Target, a PAAR domain-containing protein from Pseudomonadota: MSYGIAVVGLDAAGGSQLGGGQGWFSVDGQPAVLIGDAVAGHGLPPHSPSPSMVQGSSWLTLDGEPVCRAGHAASCGHGSSGRPWFTLPD

Starting minibinder: GRLPLKKGEPFFLNIFRKKGNVAFVNGVRVSPPEALDYMLEYQPDKLSDRAKKVIEEQKKKLAAQ

This is the structural model for those sequences.
Amino acid sequence: MSYGIAVVGLDAAGGSQLGGGQGWFSVDGQPAVLIGDAVAGHGLPPHSPSPSMVQGSSWLTLDGEPVCRAGHAASCGHGSSGRPWFTLPD
Amino acid sequence: GRLPLKKGEPFFLNIFRKKGNVAFVNGVRVSPPEALDYMLEYQPDKLSDRAKKVIEEQKKKLAAQ
């Protein structure tokens, strides 16, 4: 099973991925999402006002934070989508 | 480069742009563009042509800095 890298705006974990952890590494024109990046508020707490990504890949960090991919969780419990053509090993 | 290029070998990439423009492959210091070369070589069967093109473009941007 391979998992696609999560990117700002094009991916969501219940709410849109907002990014902010780094802006130099981009896929499909959008920055890759890192642990700690905000997710748009979506519904009742804890899905609002601003959940954040809390799971990430153990093999890749950008500026000290792990990159997120499809299935990685936000603090609200939603799993992220990802770019299925840019797969990560875990 | 001195990167281990063995197919299927576990690897860890740590790339920093905000803190010193440096990278590490399995804890060994390399340049950020070299770390992306390692990504391309270590996962050739998992990456689509589109993904490889994205990584190559990122590598060029990093090398230009």

The site combined a target strand, L60 to L62, with loops bearing W24, F25, W59, W85 and F86. The binder paired its first strand with the target backbone from W59 to D63 and laid its second helix against W85 and F86. All structures and binding effects here were computed, not observed. Each mutant was built on and compared with the reference, the best design up to that point.

The model suggested that R50H left affinity lower than before. In the binder's second helix, R50 had formed a salt bridge with target D28. Histidine kept a hydrogen bond to D28 and contact with target W85, but binder A51 and V54 lost touch with W85. Trading a charged pair for a shorter, mostly neutral side chain probably contributed.

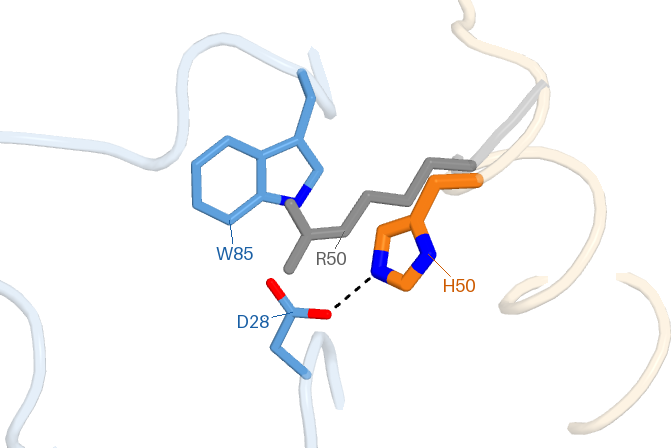
R50H beside target D28 and W85, with the old side chain gray, the new one orange and target residues blue. Dashes in these pictures mark polar contacts in a single prediction; some don't hold up in repeat predictions, and the text doesn't count them.

The binding call for A51L was a large predicted loss. A51, also in the second helix, had rested against target W85 and F86, and the mutant could not be placed reliably. The space by those rings probably had little room beyond a methyl group.

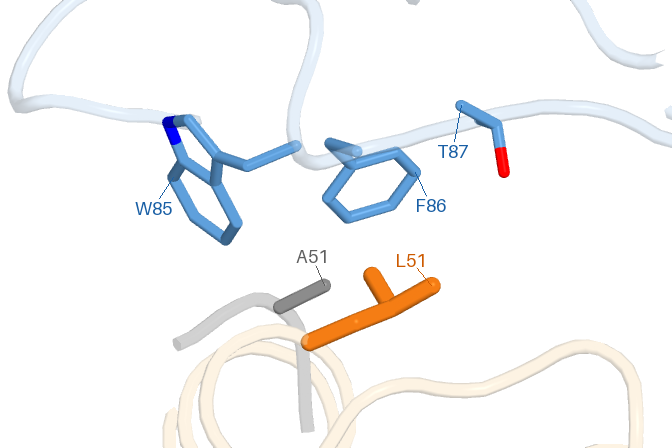
A51L with target W85, F86 and T87.

Predicted binding with I15Q worsened sharply. From the binder's first strand, I15 had contacted target W24 and L62 while its backbone bonded to T61 and D63. Glutamine gave no dependable complex, plausibly because a polar amide suited this hydrophobic patch poorly.

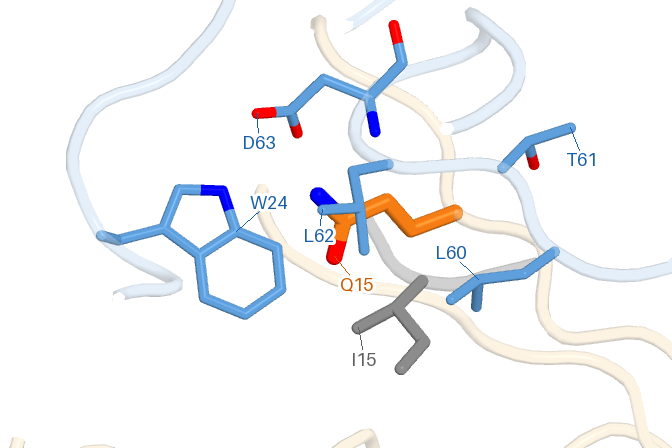
I15Q, laid onto the earlier design's pose, with target W24, L60, T61, L62 and D63.

L13T+V54A lowered modelled affinity. Threonine preserved the strand's backbone bonds but lost packing against target W59. In the second helix, alanine gave up the contacts V54 had made with target V27, W85 and F86. Both replacements removed hydrophobic surface, so either could have been responsible.

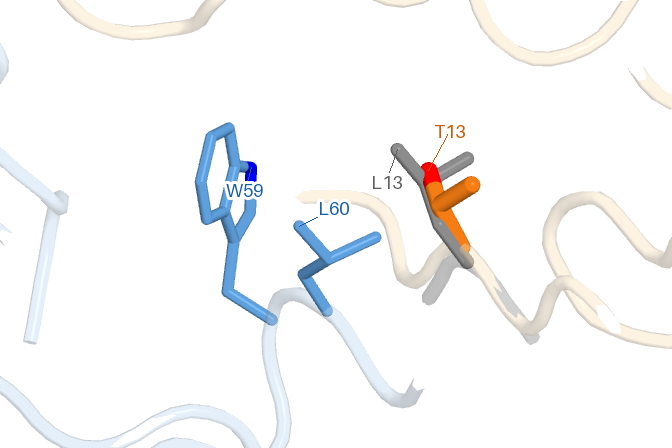
L13T with target W59 and L60.

The call for L13I+M39W was a predicted gain. Isoleucine kept leucine's contacts. In the first helix, M39 had reached target W59 and L60, whereas tryptophan also reached F25, F86 and L88. The broad indole ring filling this hydrophobic region was the likelier cause, although neither replacement was tested alone. Both entered the reference.

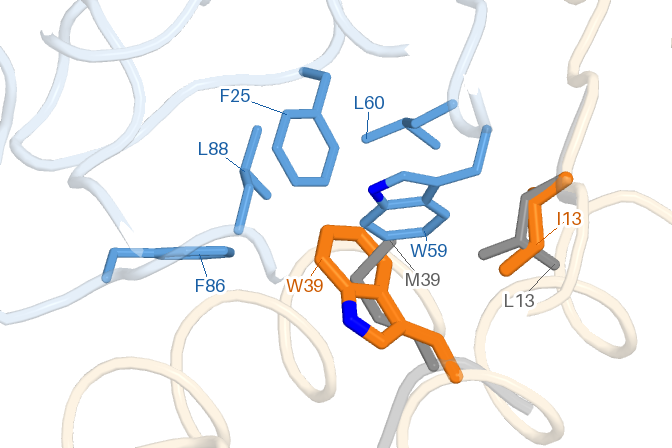
L13I+M39W with target F25, W59, L60, F86 and L88.

Computed binding with N14S+F16D held about level, and the reference stayed. On the binder strand, N14 had hydrogen-bonded to target T61, which the shorter serine only grazed. F16 had lain against target D63 and G64, while aspartate touched only D63, bringing two negative charges together.

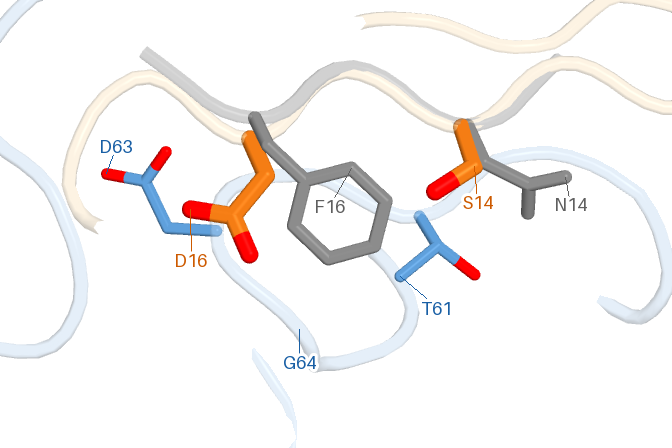
N14S+F16D with target T61, D63 and G64.

The model left affinity about where it was with N14S+P33A. This time serine kept the hydrogen bond to target T61, so either small polar residue seemed able to supply it. Position 33, in the first helix, had no lasting target contact before or after. Neither replacement was kept.

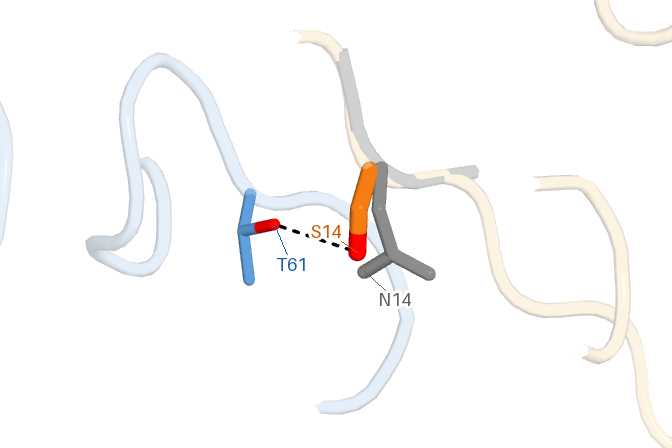
N14S with target T61.

For F16D alone, the predicted call was a gain. Aspartate again sat near the like charge of target D63 and lost the G64 contact, and the backbone of binder K18 lost its bond to D63. These contacts did not explain the improvement, which had not appeared alongside N14S. F16D was carried forward.

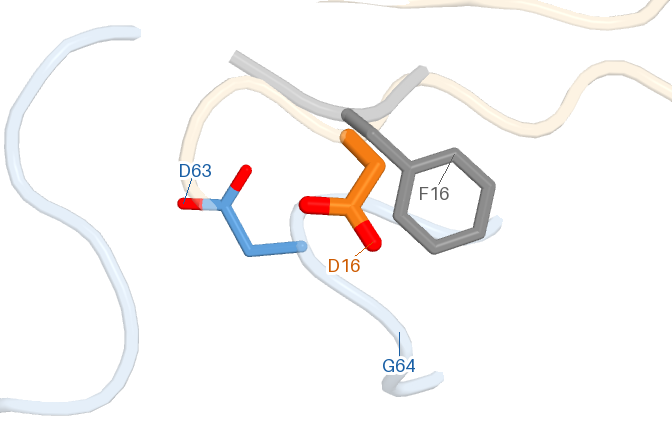
F16D with target D63 and G64.

Modelled binding with L36I+I55P worsened greatly, and no reliable arrangement emerged. Binder L36, in the first helix, had only brushed target F25, while I55 had leaned on F86. Proline lacks a backbone NH and could have disrupted the second helix, though the pair did not isolate that effect.

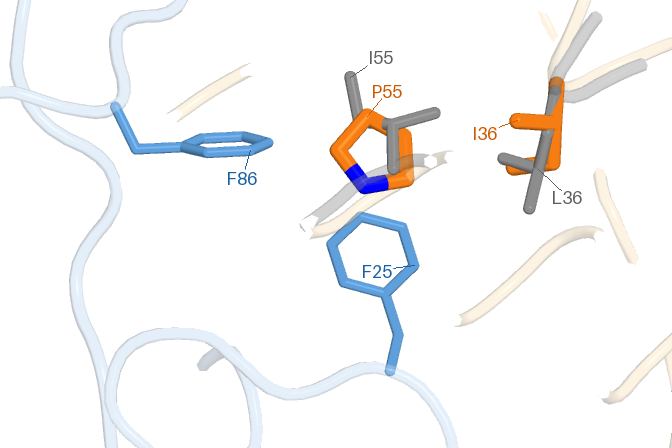
L36I+I55P with target F25 and F86.

The model put affinity far lower with K18R+L36Q, again without a trustworthy pose. K18, in the loop after the binder strand, had bonded to the backbone of target G21 and touched D63. Arginine kept the charge with a bulkier tip, while glutamine made a hydrophobic helix position polar. Their effects could not be separated.

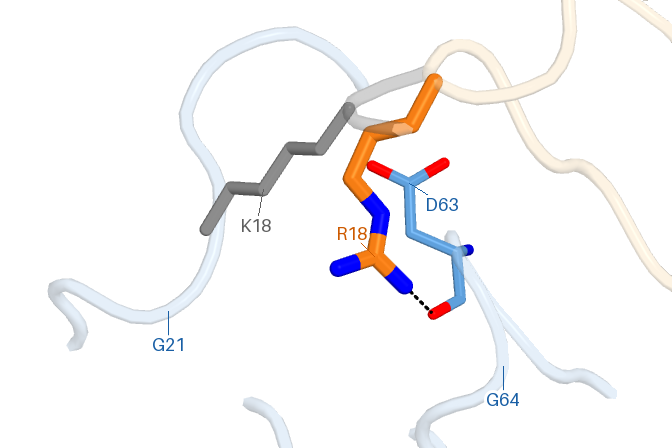
K18R with target G21, D63 and G64.

The computed call for I15A+R50K was a large loss. Lysine retained the salt bridge to target D28 and contact with W85. Alanine kept the strand bonds and touched target W24 but no longer reached L62, and binder Q58 lost its bond to the W24 backbone. Reduced packing at position 15 was a plausible but unisolated cause.

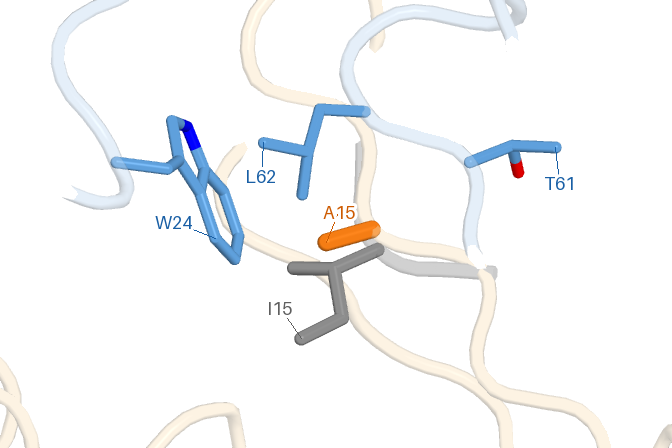
I15A with target W24, T61 and L62.

Predicted binding with I15V+A51L fell steeply, leaving the placement uncertain. Valine shortened the side chain facing target W24 and L62, while leucine added bulk by W85 and F86. A51L had already done comparable damage alone, so this mutant said little about valine.

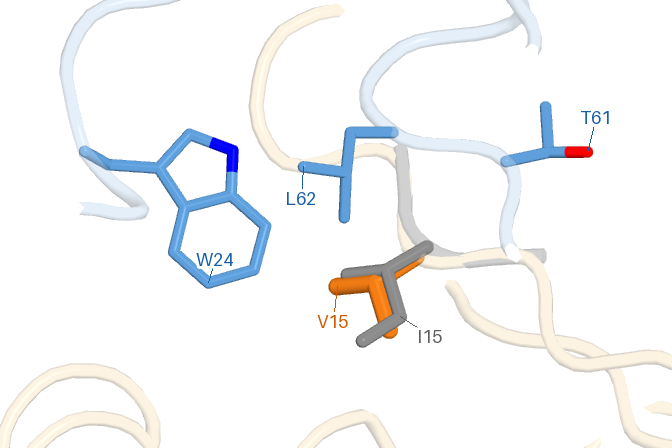
I15V with target W24, T61 and L62.

The model suggested that R50H+Q58I left affinity roughly unchanged. Histidine again traded the salt bridge with target D28 for a hydrogen bond. Further along the helix, isoleucine lost glutamine's bond to the target W24 backbone but still lay against W24 and F25, and binder L47 gained contact with F86. Hydrophobic packing may have offset the histidine's cost, but that cost had been seen on an earlier reference. Neither replacement was retained.

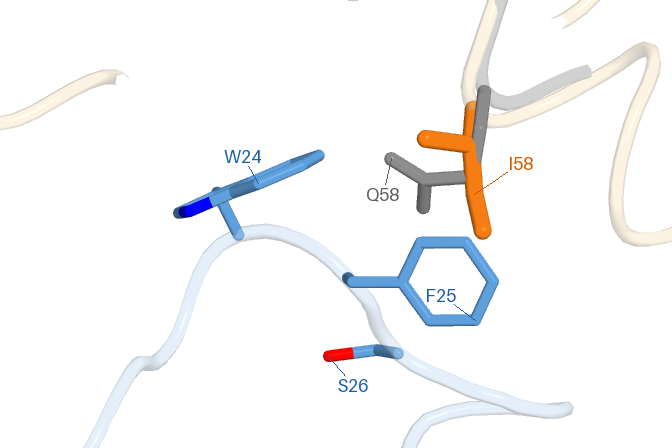
Q58I with target W24, F25 and S26.

The predicted call for P33A alone was essentially no change. Neither proline nor alanine engaged the target steadily, consistent with a position outside the interface. The reference kept proline.

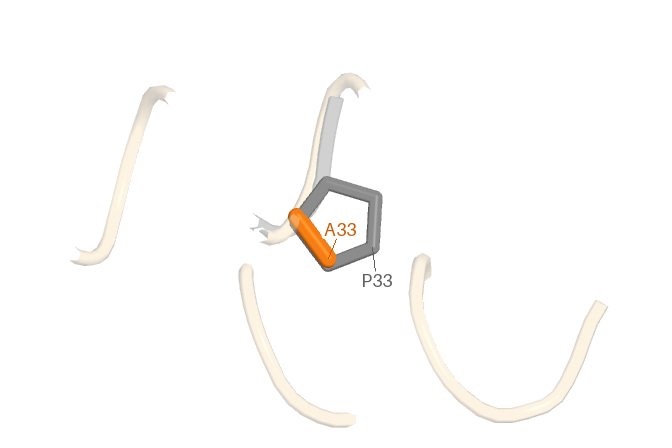
P33A, with no target residue close enough to be drawn.

Computed binding with F12R+A51L worsened greatly. Binder F12, just before the strand, had lain against target S58 and W59, whereas arginine only bonded to the S58 backbone. Leucine touched target F86 but not W85, and binder S48 lost its bond to the W85 backbone. This fitted crowding at position 51, though lost aromatic packing may have added to it.

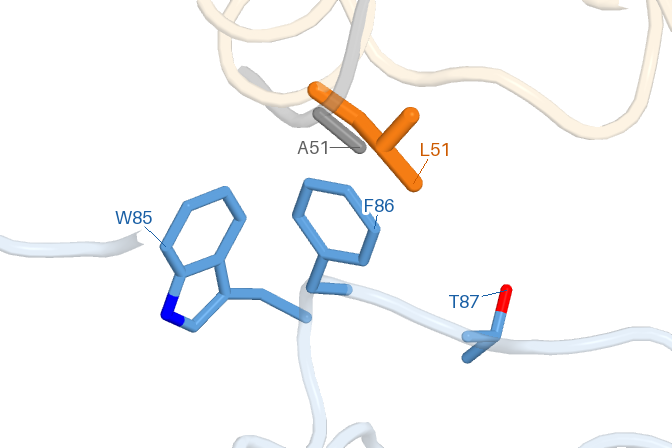
A51L with target W85, F86 and T87.

K46Y+K60A raised modelled affinity. In the loop before the second helix, K46 had offered only a backbone bond to target T87. Tyrosine kept that bond and laid its ring against T87, L88 and P89. Binder position 60 had no steady target contact in either form, so the tyrosine was the more probable contributor, though untested alone. Both replacements joined the reference.

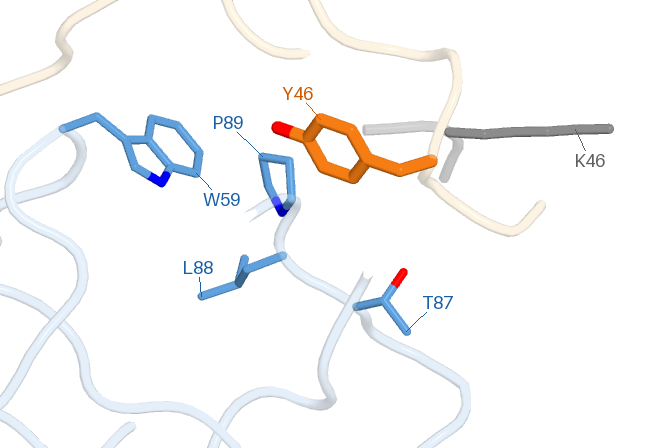
K46Y with target W59, T87, L88 and P89.

The call for L36V+A51M was a large predicted loss. Position 36 stayed clear of the target. Methionine extended the contact at position 51 from target F86 to W85 and T87, but binder Y46 lost its bond to T87 and its packing on T87 and L88. The larger side chain may have displaced that loop, although valine could also have altered the fold.

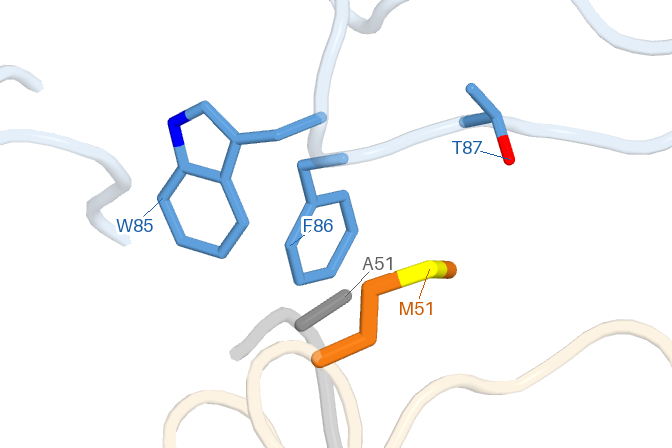
A51M with target W85, F86 and T87.

The best design carried L13I+F16D+M39W+K46Y+K60A, with a confidently modelled interface and far better predicted binding than the start.

Final sequence: GRLPLKKGEPFFINIDRKKGNVAFVNGVRVSPPEALDYWLEYQPDYLSDRAKKVIEEQKAKLAAQ

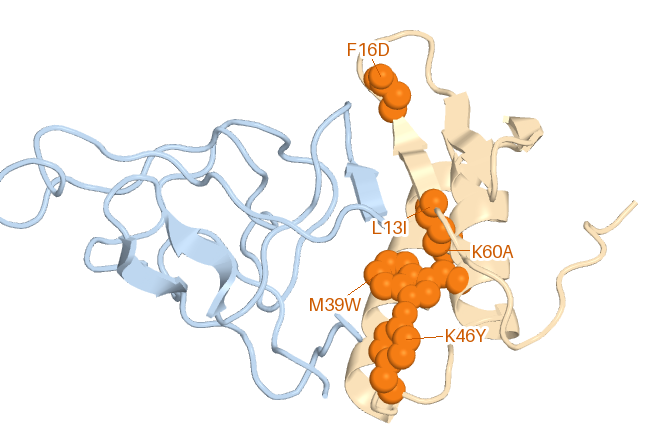
The final complex, with the target pale blue, the binder pale orange and side chains that differ from the start as orange spheres.

The predictions favored a binder strand paired with target W59, T61 and D63, with hydrophobic side chains at binder positions 13 and 15, particularly isoleucine at 15 beside target W24. They favored large aromatics on either side of target L88, though each arrived with a second replacement: binder W39 among target F25, W59, L60 and F86, and binder Y46 along T87 to P89. On the second helix, the preferred pattern was arginine at 50 facing target D28, alanine at 51, and hydrophobic V54 and I55 against the W85 and F86 patch. Binder position 14 accepted asparagine or serine, position 33 was indifferent to alanine, and aspartate at 16 was favored for no evident reason.

The clearest things to avoid were bulk at binder position 51 and polar glutamine at 15. Smaller side chains at 13, 15 or 54, proline at 55, arginine at 12 or 18 and replacements at 36 also accompanied predicted losses, but only in pairs, so the case against each was weaker.